The target is a DUF1257 domain-containing protein from Cyanobacteriota.

Target sequence: MSHFTSIQTEIRQIEYLTKALADMGFESVELHEFPVPLYGFEGDIRPESAEVIVRRKFISSRSNDLGFKRQFDGTFMAVISDYDSRQFSRDWIQKLTQRYAYHALIGTAPQQGFTVEEEEVLEDGTIRVIIGQWV

Starting nanobody, numbered sequentially along the chain: EVQLVESGGGLVQPGGSLRLSCTASGMISDDYLMGWYRQAPGNQRELAATILSSGYTYYADSVKGRFTISRDKNTVYLQMNSLKPEDTAVYYCHLLDFLDDFSFAEYWGQGTQVTVSS

Here is the predicted structure of the unmutated complex.
Amino acid sequence: MSHFTSIQTEIRQIEYLTKALADMGFESVELHEFPVPLYGFEGDIRPESAEVIVRRKFISSRSNDLGFKRQFDGTFMAVISDYDSRQFSRDWIQKLTQRYAYHALIGTAPQQGFTVEEEEVLEDGTIRVIIGQWV
Amino acid sequence: EVQLVESGGGLVQPGGSLRLSCTASGMISDDYLMGWYRQAPGNQRELAATILSSGYTYYADSVKGRFTISRDKNTVYLQMNSLKPEDTAVYYCHLLDFLDDFSFAEYWGQGTQVTVSS
Repeated sequence: MSHFTSIQTEIRQIEYLTKALADMGFESVELHEFPVPLYGFEGDIRPESAEVIVRRKFISSRSNDLGFKRQFDGTFMAVISDYDSRQFSRDWIQKLTQRYAYHALIGTAPQQGFTVEEEEVLEDGTIRVIIGQWV
Repeated sequence: EVQLVESGGGLVQPGGSLRLSCTASGMISDDYLMGWYRQAPGNQRELAATILSSGYTYYADSVKGRFTISRDKNTVYLQMNSLKPEDTAVYYCHLLDFLDDFSFAEYWGQGTQVTVSS
């Protein structure tokens, strides 16, 4: 019997979550309008569900599914099996969130008349982005 | 393309039974998840029961012991016994077909009304 832990994130937009997951090595992601059950490491159906799923076959044969479940405030909560918590650690979630923020920034910049000209990750994890403006 | 054809809904008295069926019209793979979601007025759509092609089943706590899901090739049945007014909802057939290592297709039925009232 495995247990799942939920980790709050600031992730809101599926498009940028999907791109962030791809950066982290997970290109095959299920996107659902309604929550769909996660699979356990035995290939069984778990009571936990999510709208965004990385199926266990893309993680390892001993893994459970990785899920992102929409909350009522519009954010996603990561649904992570305790057995997979070393791979999907809080450090991993921080990295995912960094990639999400990057994609959200570059995805909206052209619509606001800007280009992303330079970016730098500082020692404290702060991202400094230099944005040019199209005329 | 696959289409889901649902049948078996209707009006019953509390304690009654209904059997829903859903047939996948078209070719589906050997690796799929198929079952039933339900949505009562004012509620979110929720999973009631589902079955993997491998034979694993899942039932929501609210229906466990009263509903039985089964399959025969491209058809999934939901036997609903000891029906309660709380089971009143539109029941949607759901198919998640894992086509190959990297792709899947998801299908929803049009919904069938189940009404349980005295």

All structures and binding effects here are computed rather than measured, so they may be mistaken.

## Design 1: F98E+E106L

The F98E+E106L mutation is predicted to severely compromise affinity for the target. In the starting binder's CDR3, Phe98 rests against the target's Tyr39, and Glu106 hydrogen-bonds to the target's His32. The variant trades an aromatic ring for a charge and a hydrogen-bonding group for a hydrocarbon, and it has no reliable bound pose. Either edit could be responsible.

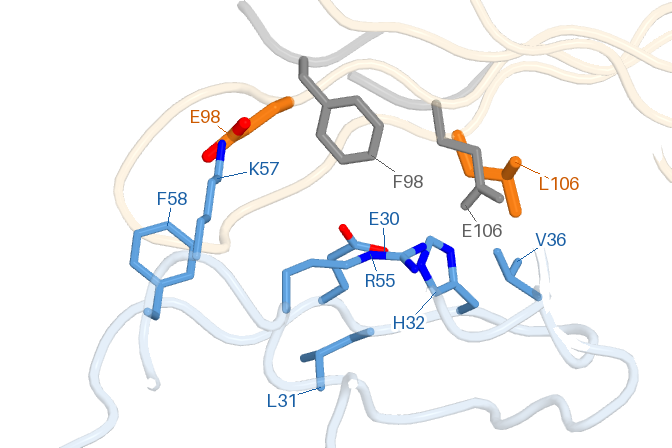
E106L and F98E overlaid on the earlier pose near target His32 and Arg55, with old side chains in gray, new ones in orange and target residues in blue. Each close-up shows one of several predicted models, with close polar atoms joined by dashes; the text counts only contacts that most of the models share.

## Design 2: L52F+F98Y

For this binder, L52F+F98Y is expected to hinder binding badly. Leu52, in CDR2, sits against the target's Tyr39 and Ile45, and Phe98 shares Tyr39. Both replacements are larger, so crowding might explain why no convincing complex emerges.

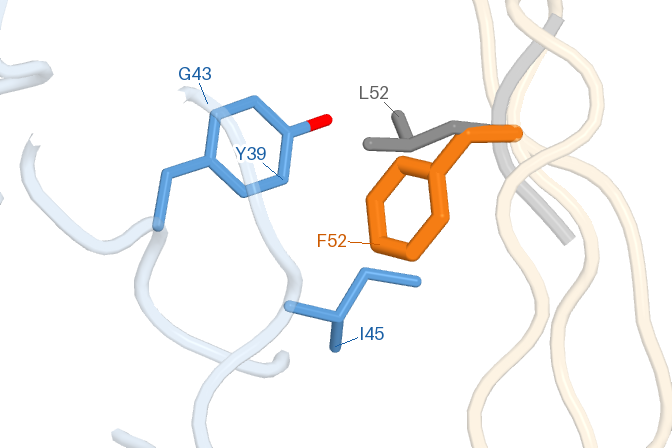
L52F overlaid on the earlier pose, beside target Tyr39 and Ile45.

## Design 3: Y56S+F102D

The Y56S+F102D variant looks like a better binder than the starting design in the predictions. In CDR2, Tyr56 lies against the target's Gly43 and Asp44, whereas serine only grazes Asp44 and Ile45. In CDR3, Asp102 keeps the contact that Phe102 makes with the target's Phe58 and adds a salt bridge to neighboring Lys57.

Pairing opposite charges is a plausible source of the gain, though the edits are not tested separately. Both carry forward, and this becomes the current lead.

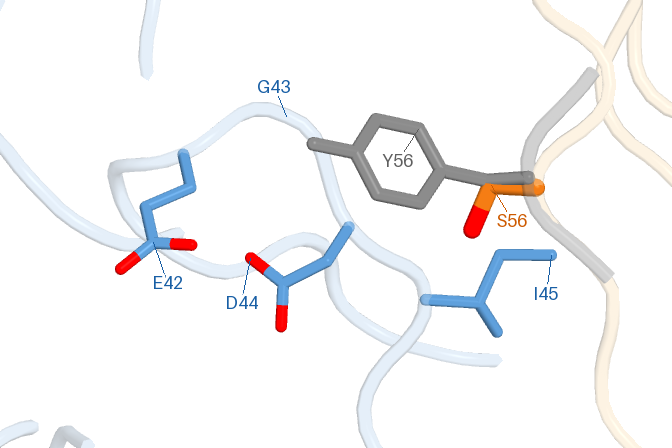
Y56S beside target Gly43, Asp44 and Ile45.

## Design 4: L52Y+Y58D+E106K

The L52Y+Y58D+E106K mutation sharply lowers predicted affinity. The binder's Tyr58 normally covers the target's Ile45 and Pro47, nonpolar partners poorly suited to aspartate. Position 52 also grows, and the glutamate bonded to the target's His32 becomes a positive lysine. The variant has no dependable pose to help separate these effects.

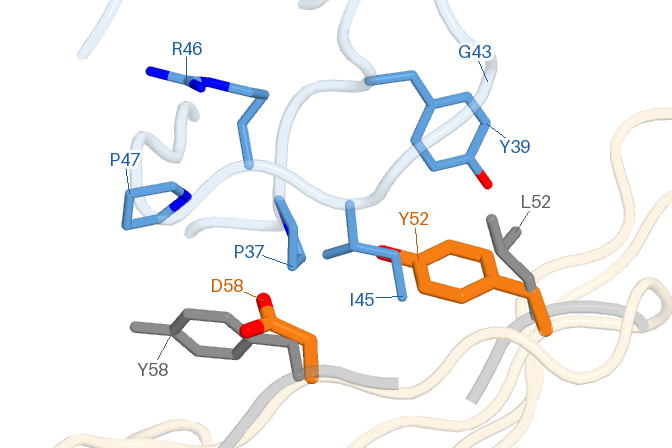
L52Y and Y58D overlaid on the earlier pose, near target Tyr39, Ile45 and Pro47.

## Design 5: L52W+F98Q

In the model, L52W+F98Q greatly hinders binding. Both binder positions touch the target's Tyr39 in the current lead. Tryptophan adds considerable bulk at one, while glutamine removes the aromatic face at the other, and the binder's placement becomes uncertain.

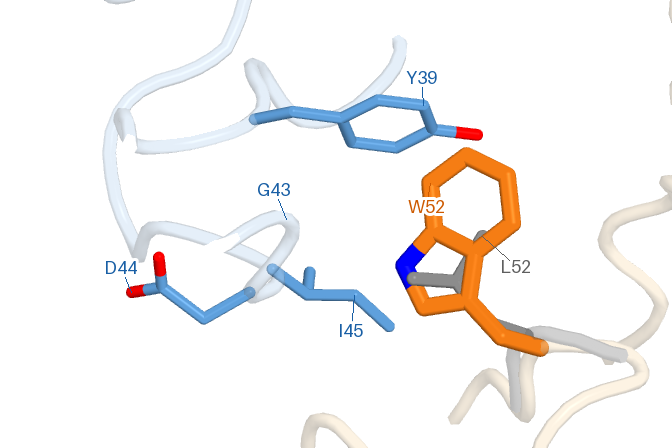
L52W overlaid on the earlier pose, beside target Tyr39 and Ile45.

## Design 6: L33F+D102G+A105P

The L33F+D102G+A105P variant is predicted to be a far worse binder than the current lead, with no trustworthy pose. The binder's Leu33, in CDR1, meets the target's Ile45, where a ring may not fit. Glycine cannot keep Asp102's salt bridge to the target's Lys57. The binder's Ala105 has no lasting contact, but proline there could reshape CDR3.

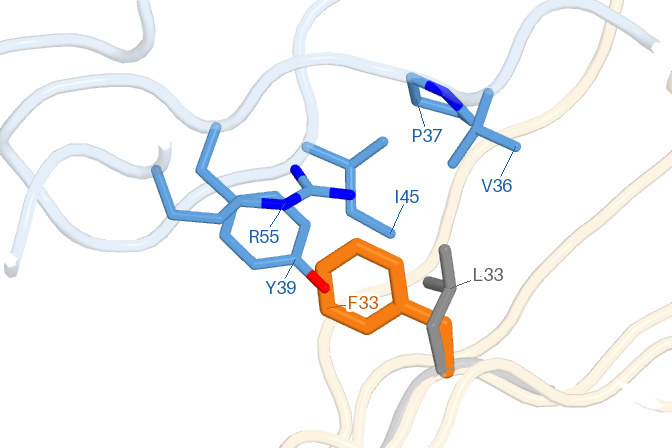
L33F overlaid on the earlier pose, near target Pro37, Tyr39 and Ile45.

## Design 7: S56Y+T57P+E106S

The S56Y+T57P+E106S mutation costs a great deal of modelled affinity and leaves the pose unresolved. The binder's Ser56 and Thr57 only brush the target around Ile45, and the starting design already accommodates Tyr56. Likelier problems are proline constraining the CDR2 backbone, or serine being too short to replace Glu106's bond to the target's His32.

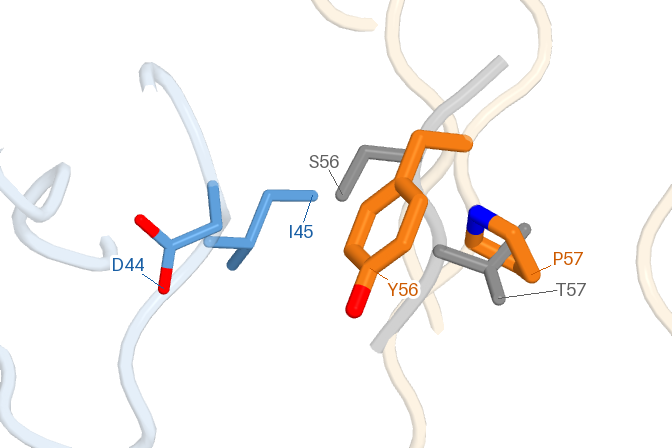
S56Y and T57P overlaid on the earlier pose, beside target Asp44 and Ile45.

## Design 8: I51V+L52I+L96Y

For this binder, I51V+L52I+L96Y is predicted to hinder binding heavily. The first two edits preserve their positions' contacts. In CDR3, Leu96 touches the target's His32, and tyrosine keeps that contact while hydrogen-bonding to Glu30 and Arg55.

Elsewhere, the binder's Leu33 shifts from the target's Ile45 to Tyr39, and the binder's Thr50 loses Ile45. The contacts do not clearly explain so large a drop, but extra hydrogen bonds evidently do not guarantee a better design.

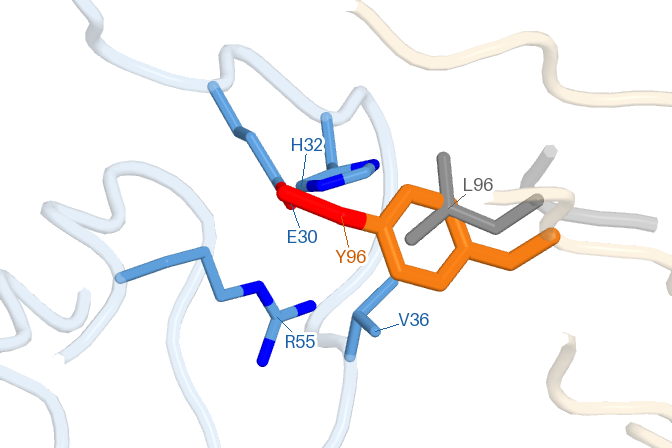
L96Y among target Glu30, His32 and Arg55.

## Design 9: T50R+L52Y+L96W

The T50R+L52Y+L96W variant looks like a much weaker binder than the current lead in the model. The binder's Thr50 and Leu52 lie against the target's Ile45, and its Leu96 against the target's His32. All three grow, with arginine bringing a charge to a nonpolar contact. Overfilling may be why no credible complex forms.

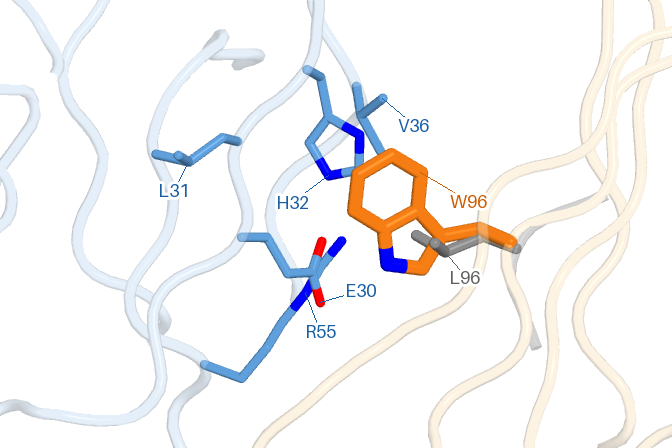
L96W overlaid on the earlier pose, near target Glu30, His32 and Arg55.

## Design 10: T57Y+E106N

The T57Y+E106N mutation is expected to compromise affinity severely. Tyrosine adds bulk where the binder's Thr57 merely skims the target's Ile45. Asparagine can hydrogen-bond, but it is shorter than Glu106 and uncharged, so it may serve the target's His32 poorly. No reliable pose is available to confirm this.

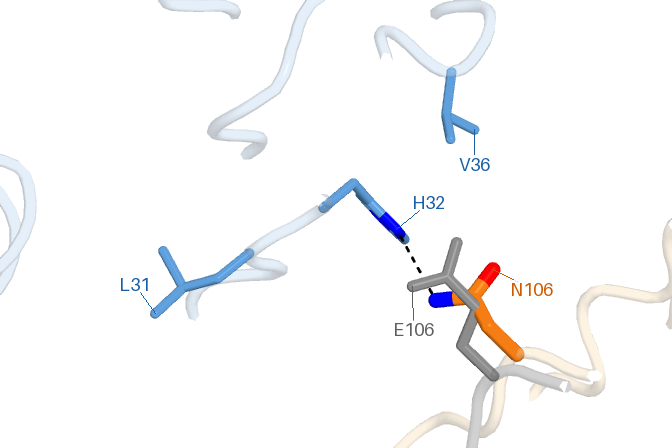
E106N near target Leu31, His32 and Val36.

## Design 11: S56I+Y58D+L96G

By prediction, S56I+Y58D+L96G is very harmful to binding, and the binder finds no settled position. Isoleucine replaces the lightly engaged Ser56 near the target's acidic Asp44, and aspartate again replaces the ring over the target's Ile45 and Pro47. Glycine removes the side chain that meets the target's His32. Any of these could contribute.

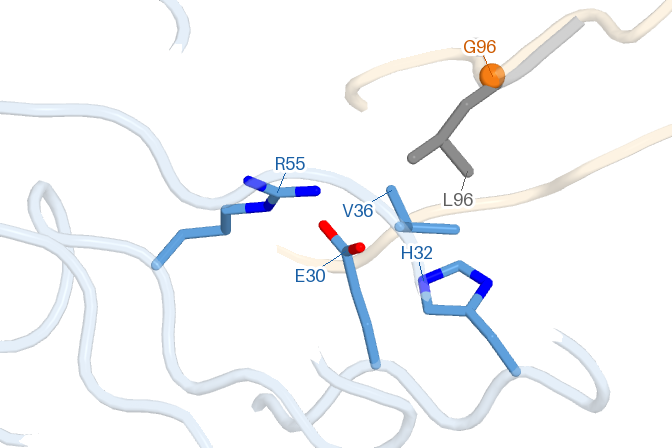
L96G overlaid on the earlier pose, near target His32 and Val36.

## Design 12: L52T+Y58A+D100E

The L52T+Y58A+D100E variant is predicted to bind better than the current lead. Thr52 retains leucine's contacts with the target's Tyr39 and Ile45, while Ala58 keeps Ile45 and gives up Pro47. Binder position 100, in CDR3, makes no persistent contact before or after.

The neighbors adjust too. The binder's Ser56 now hydrogen-bonds to the backbone of the target's Ile45, Thr50 gains the target's Pro37, and Leu33 moves from Ile45 to Tyr39. Smaller side chains may let CDR2 settle more snugly, though no single edit can take the credit. All three carry forward into the new lead.

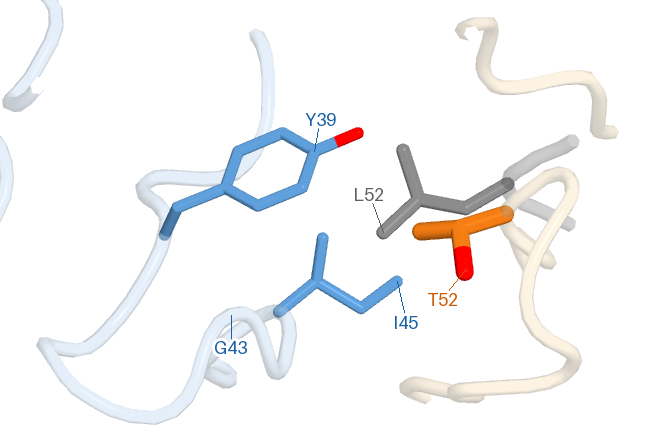
L52T beside target Tyr39, Gly43 and Ile45.

## Design 13: F98W+F104H

The F98W+F104H mutation spares predicted affinity, leaving it about level. Trp98 keeps the contacts that Phe98 now makes with the target's Tyr39 and Arg55, and adds a hydrogen bond to Glu30. Also in CDR3, Phe104 touches the target's Glu30 and His32, whereas histidine keeps only Glu30. The gain and loss may cancel, or both may be minor. The current lead stays.

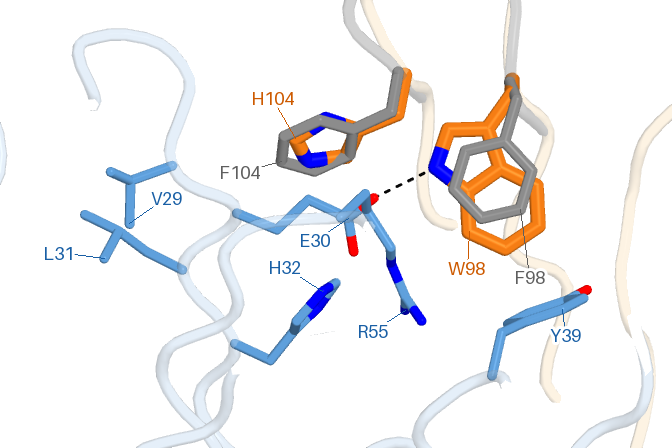
F98W and F104H near target Glu30, His32, Tyr39 and Arg55.

## Design 14: L33I+F104W

For this binder, L33I+F104W is roughly binding-neutral in the model. Ile33 meets the target's Tyr39 as leucine does, and Trp104 extends phenylalanine's contacts to the target's Val29. The binder's Leu96 picks up the target's Val36, while its Thr50 loses Ile45. Position 104 seems to have room for different rings, but neither edit is kept.

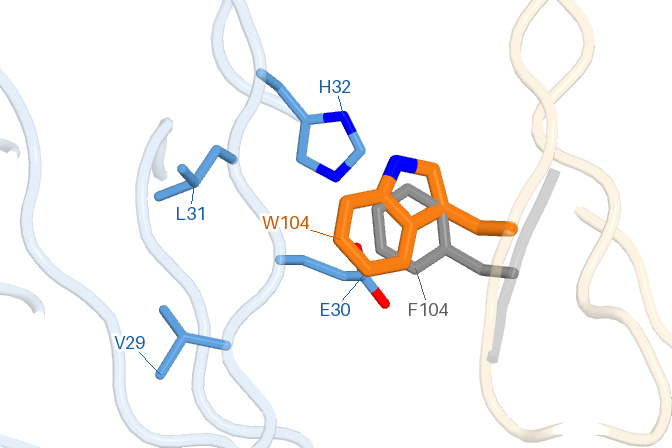
F104W beside target Val29, Glu30 and His32.

## Design 15: S54I+S56R

The S54I+S56R variant looks like a worse binder than the current lead by prediction. In CDR2, Ile54 loses serine's faint contact with the target's Gly43, and Arg56 bonds to the backbone of the target's Glu42 instead of Ile45. The binder's Thr52 and Phe98 both lose the target's Tyr39, and its Thr50 loses Pro37. The longer side chains may hold the loop in a less favorable position.

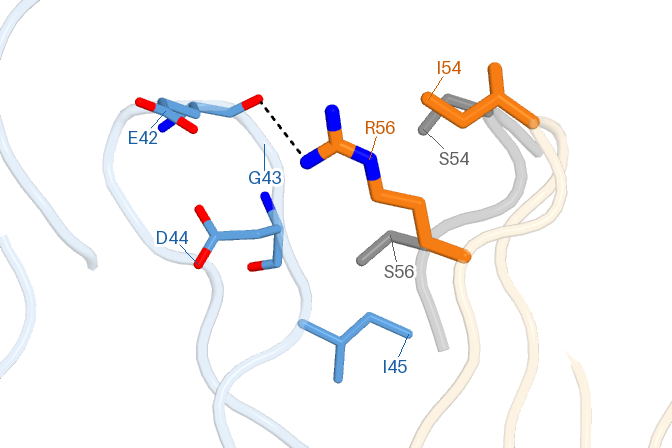
S56R and S54I beside the target stretch from Glu42 to Ile45.

## Design 16: T50P+T52W

The T50P+T52W mutation drastically reduces computed affinity. Both new residues keep their predecessors' partners among the target's Pro37, Tyr39 and Ile45. Trp52 even adds a hydrogen bond to Tyr39, and the binder's Leu33 gains Pro37.

However, the binder's Ser56 loses its bond to the Ile45 backbone, and its Phe98 loses both Tyr39 and Arg55. The bulky ring may displace its neighbors, or proline may distort the strand.

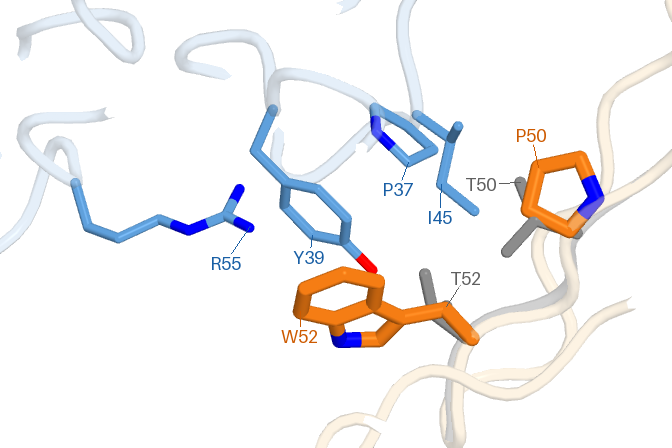
T52W and T50P near target Pro37, Tyr39 and Ile45.

## Design 17: T52S+A58N+D102F

For this binder, T52S+A58N+D102F is expected to hinder binding. Ser52, lacking threonine's methyl group, keeps the target's Ile45 but loses Tyr39. Asn58 touches Ile45 as alanine does, and the binder's Leu33 and Ser56 gain packing there. Phe102 retains the target's Phe58 but cannot form the salt bridge to Lys57. The two lost interactions plausibly outweigh the additions.

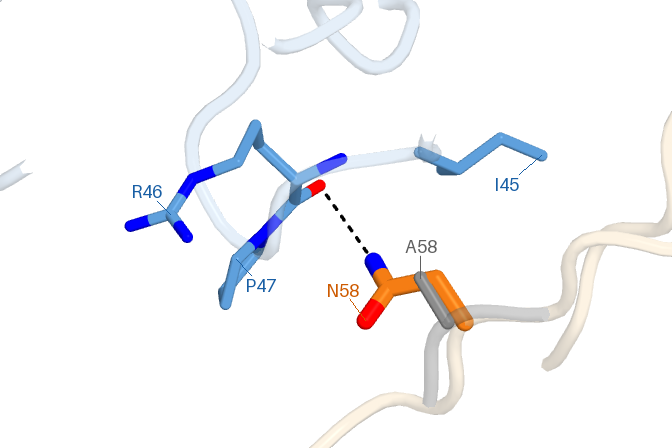
A58N beside target Ile45, Arg46 and Pro47.

## Design 18: L33P+D102G

The L33P+D102G variant comes out as a far poorer predicted binder than the current lead. Pro33 hardly reaches the target's Tyr39, which leucine rests against. Gly102 loses the salt bridge and only grazes the target's Lys57 and Phe58. Weakening two separate contact sites probably explains the drop, and both edits could also alter loop shape.

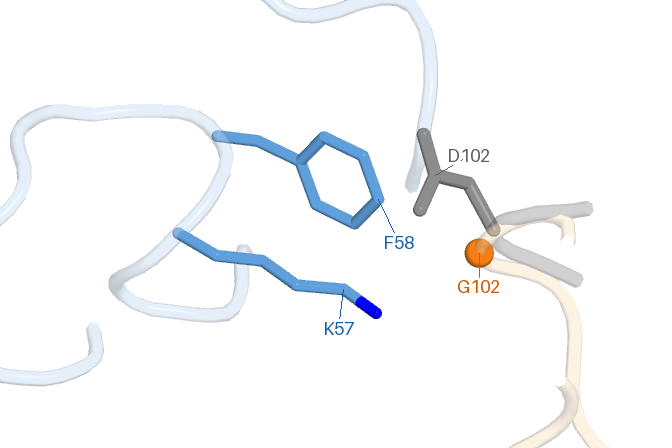
D102G beside target Lys57 and Phe58.

## What this target wants

The best design overall is design 12, which carries L52T+Y56S+Y58A+D100E+F102D. It has a confidently modelled interface and is predicted to bind far better than the starting nanobody.

Final sequence: EVQLVESGGGLVQPGGSLRLSCTASGMISDDYLMGWYRQAPGNQRELAATITSSGSTAYADSVKGRFTISRDKNTVYLQMNSLKPEDTAVYYCHLLDFLEDDSFAEYWGQGTQVTVSS

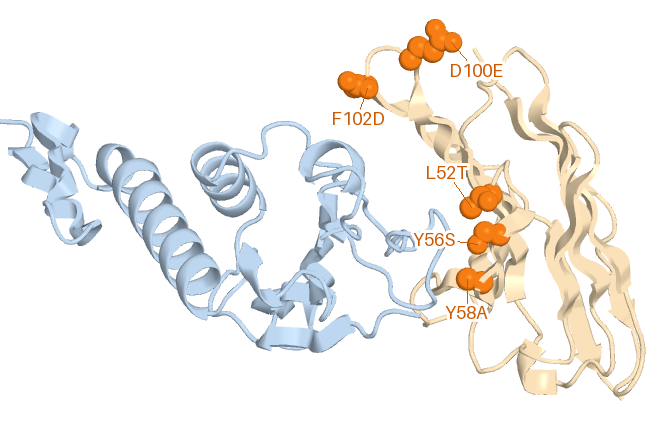
The final complex, with the target in pale blue, the binder in pale orange and side chains that differ from the start as orange spheres.

The predictions favor a compact CDR2 around the target's Tyr39 and Ile45: threonines at 50 and 52, alanine at 58, and serine at 56 to bond with the target's backbone. The binder also meets Tyr39 with a medium aliphatic residue at 33 and an aromatic one at 98.

In CDR3, they favor aspartate at 102 for the target's Lys57, and Leu96 and Glu106 for its His32, with a choice of rings at 104 near its Glu30. The framework contributes through residues that are never edited: Arg45 and Trp108 pack against the target's Phe34, Leu47 meets its Pro37, and Tyr37 bonds to the backbone of its Pro35.

The changes to avoid, according to these predictions, are aromatic bulk at binder positions 52 and 96, aspartate at 58, prolines in or beside the contact sites, and loss of the acids at 102 and 106. Every design combines edits, so these are recurring patterns rather than isolated effects.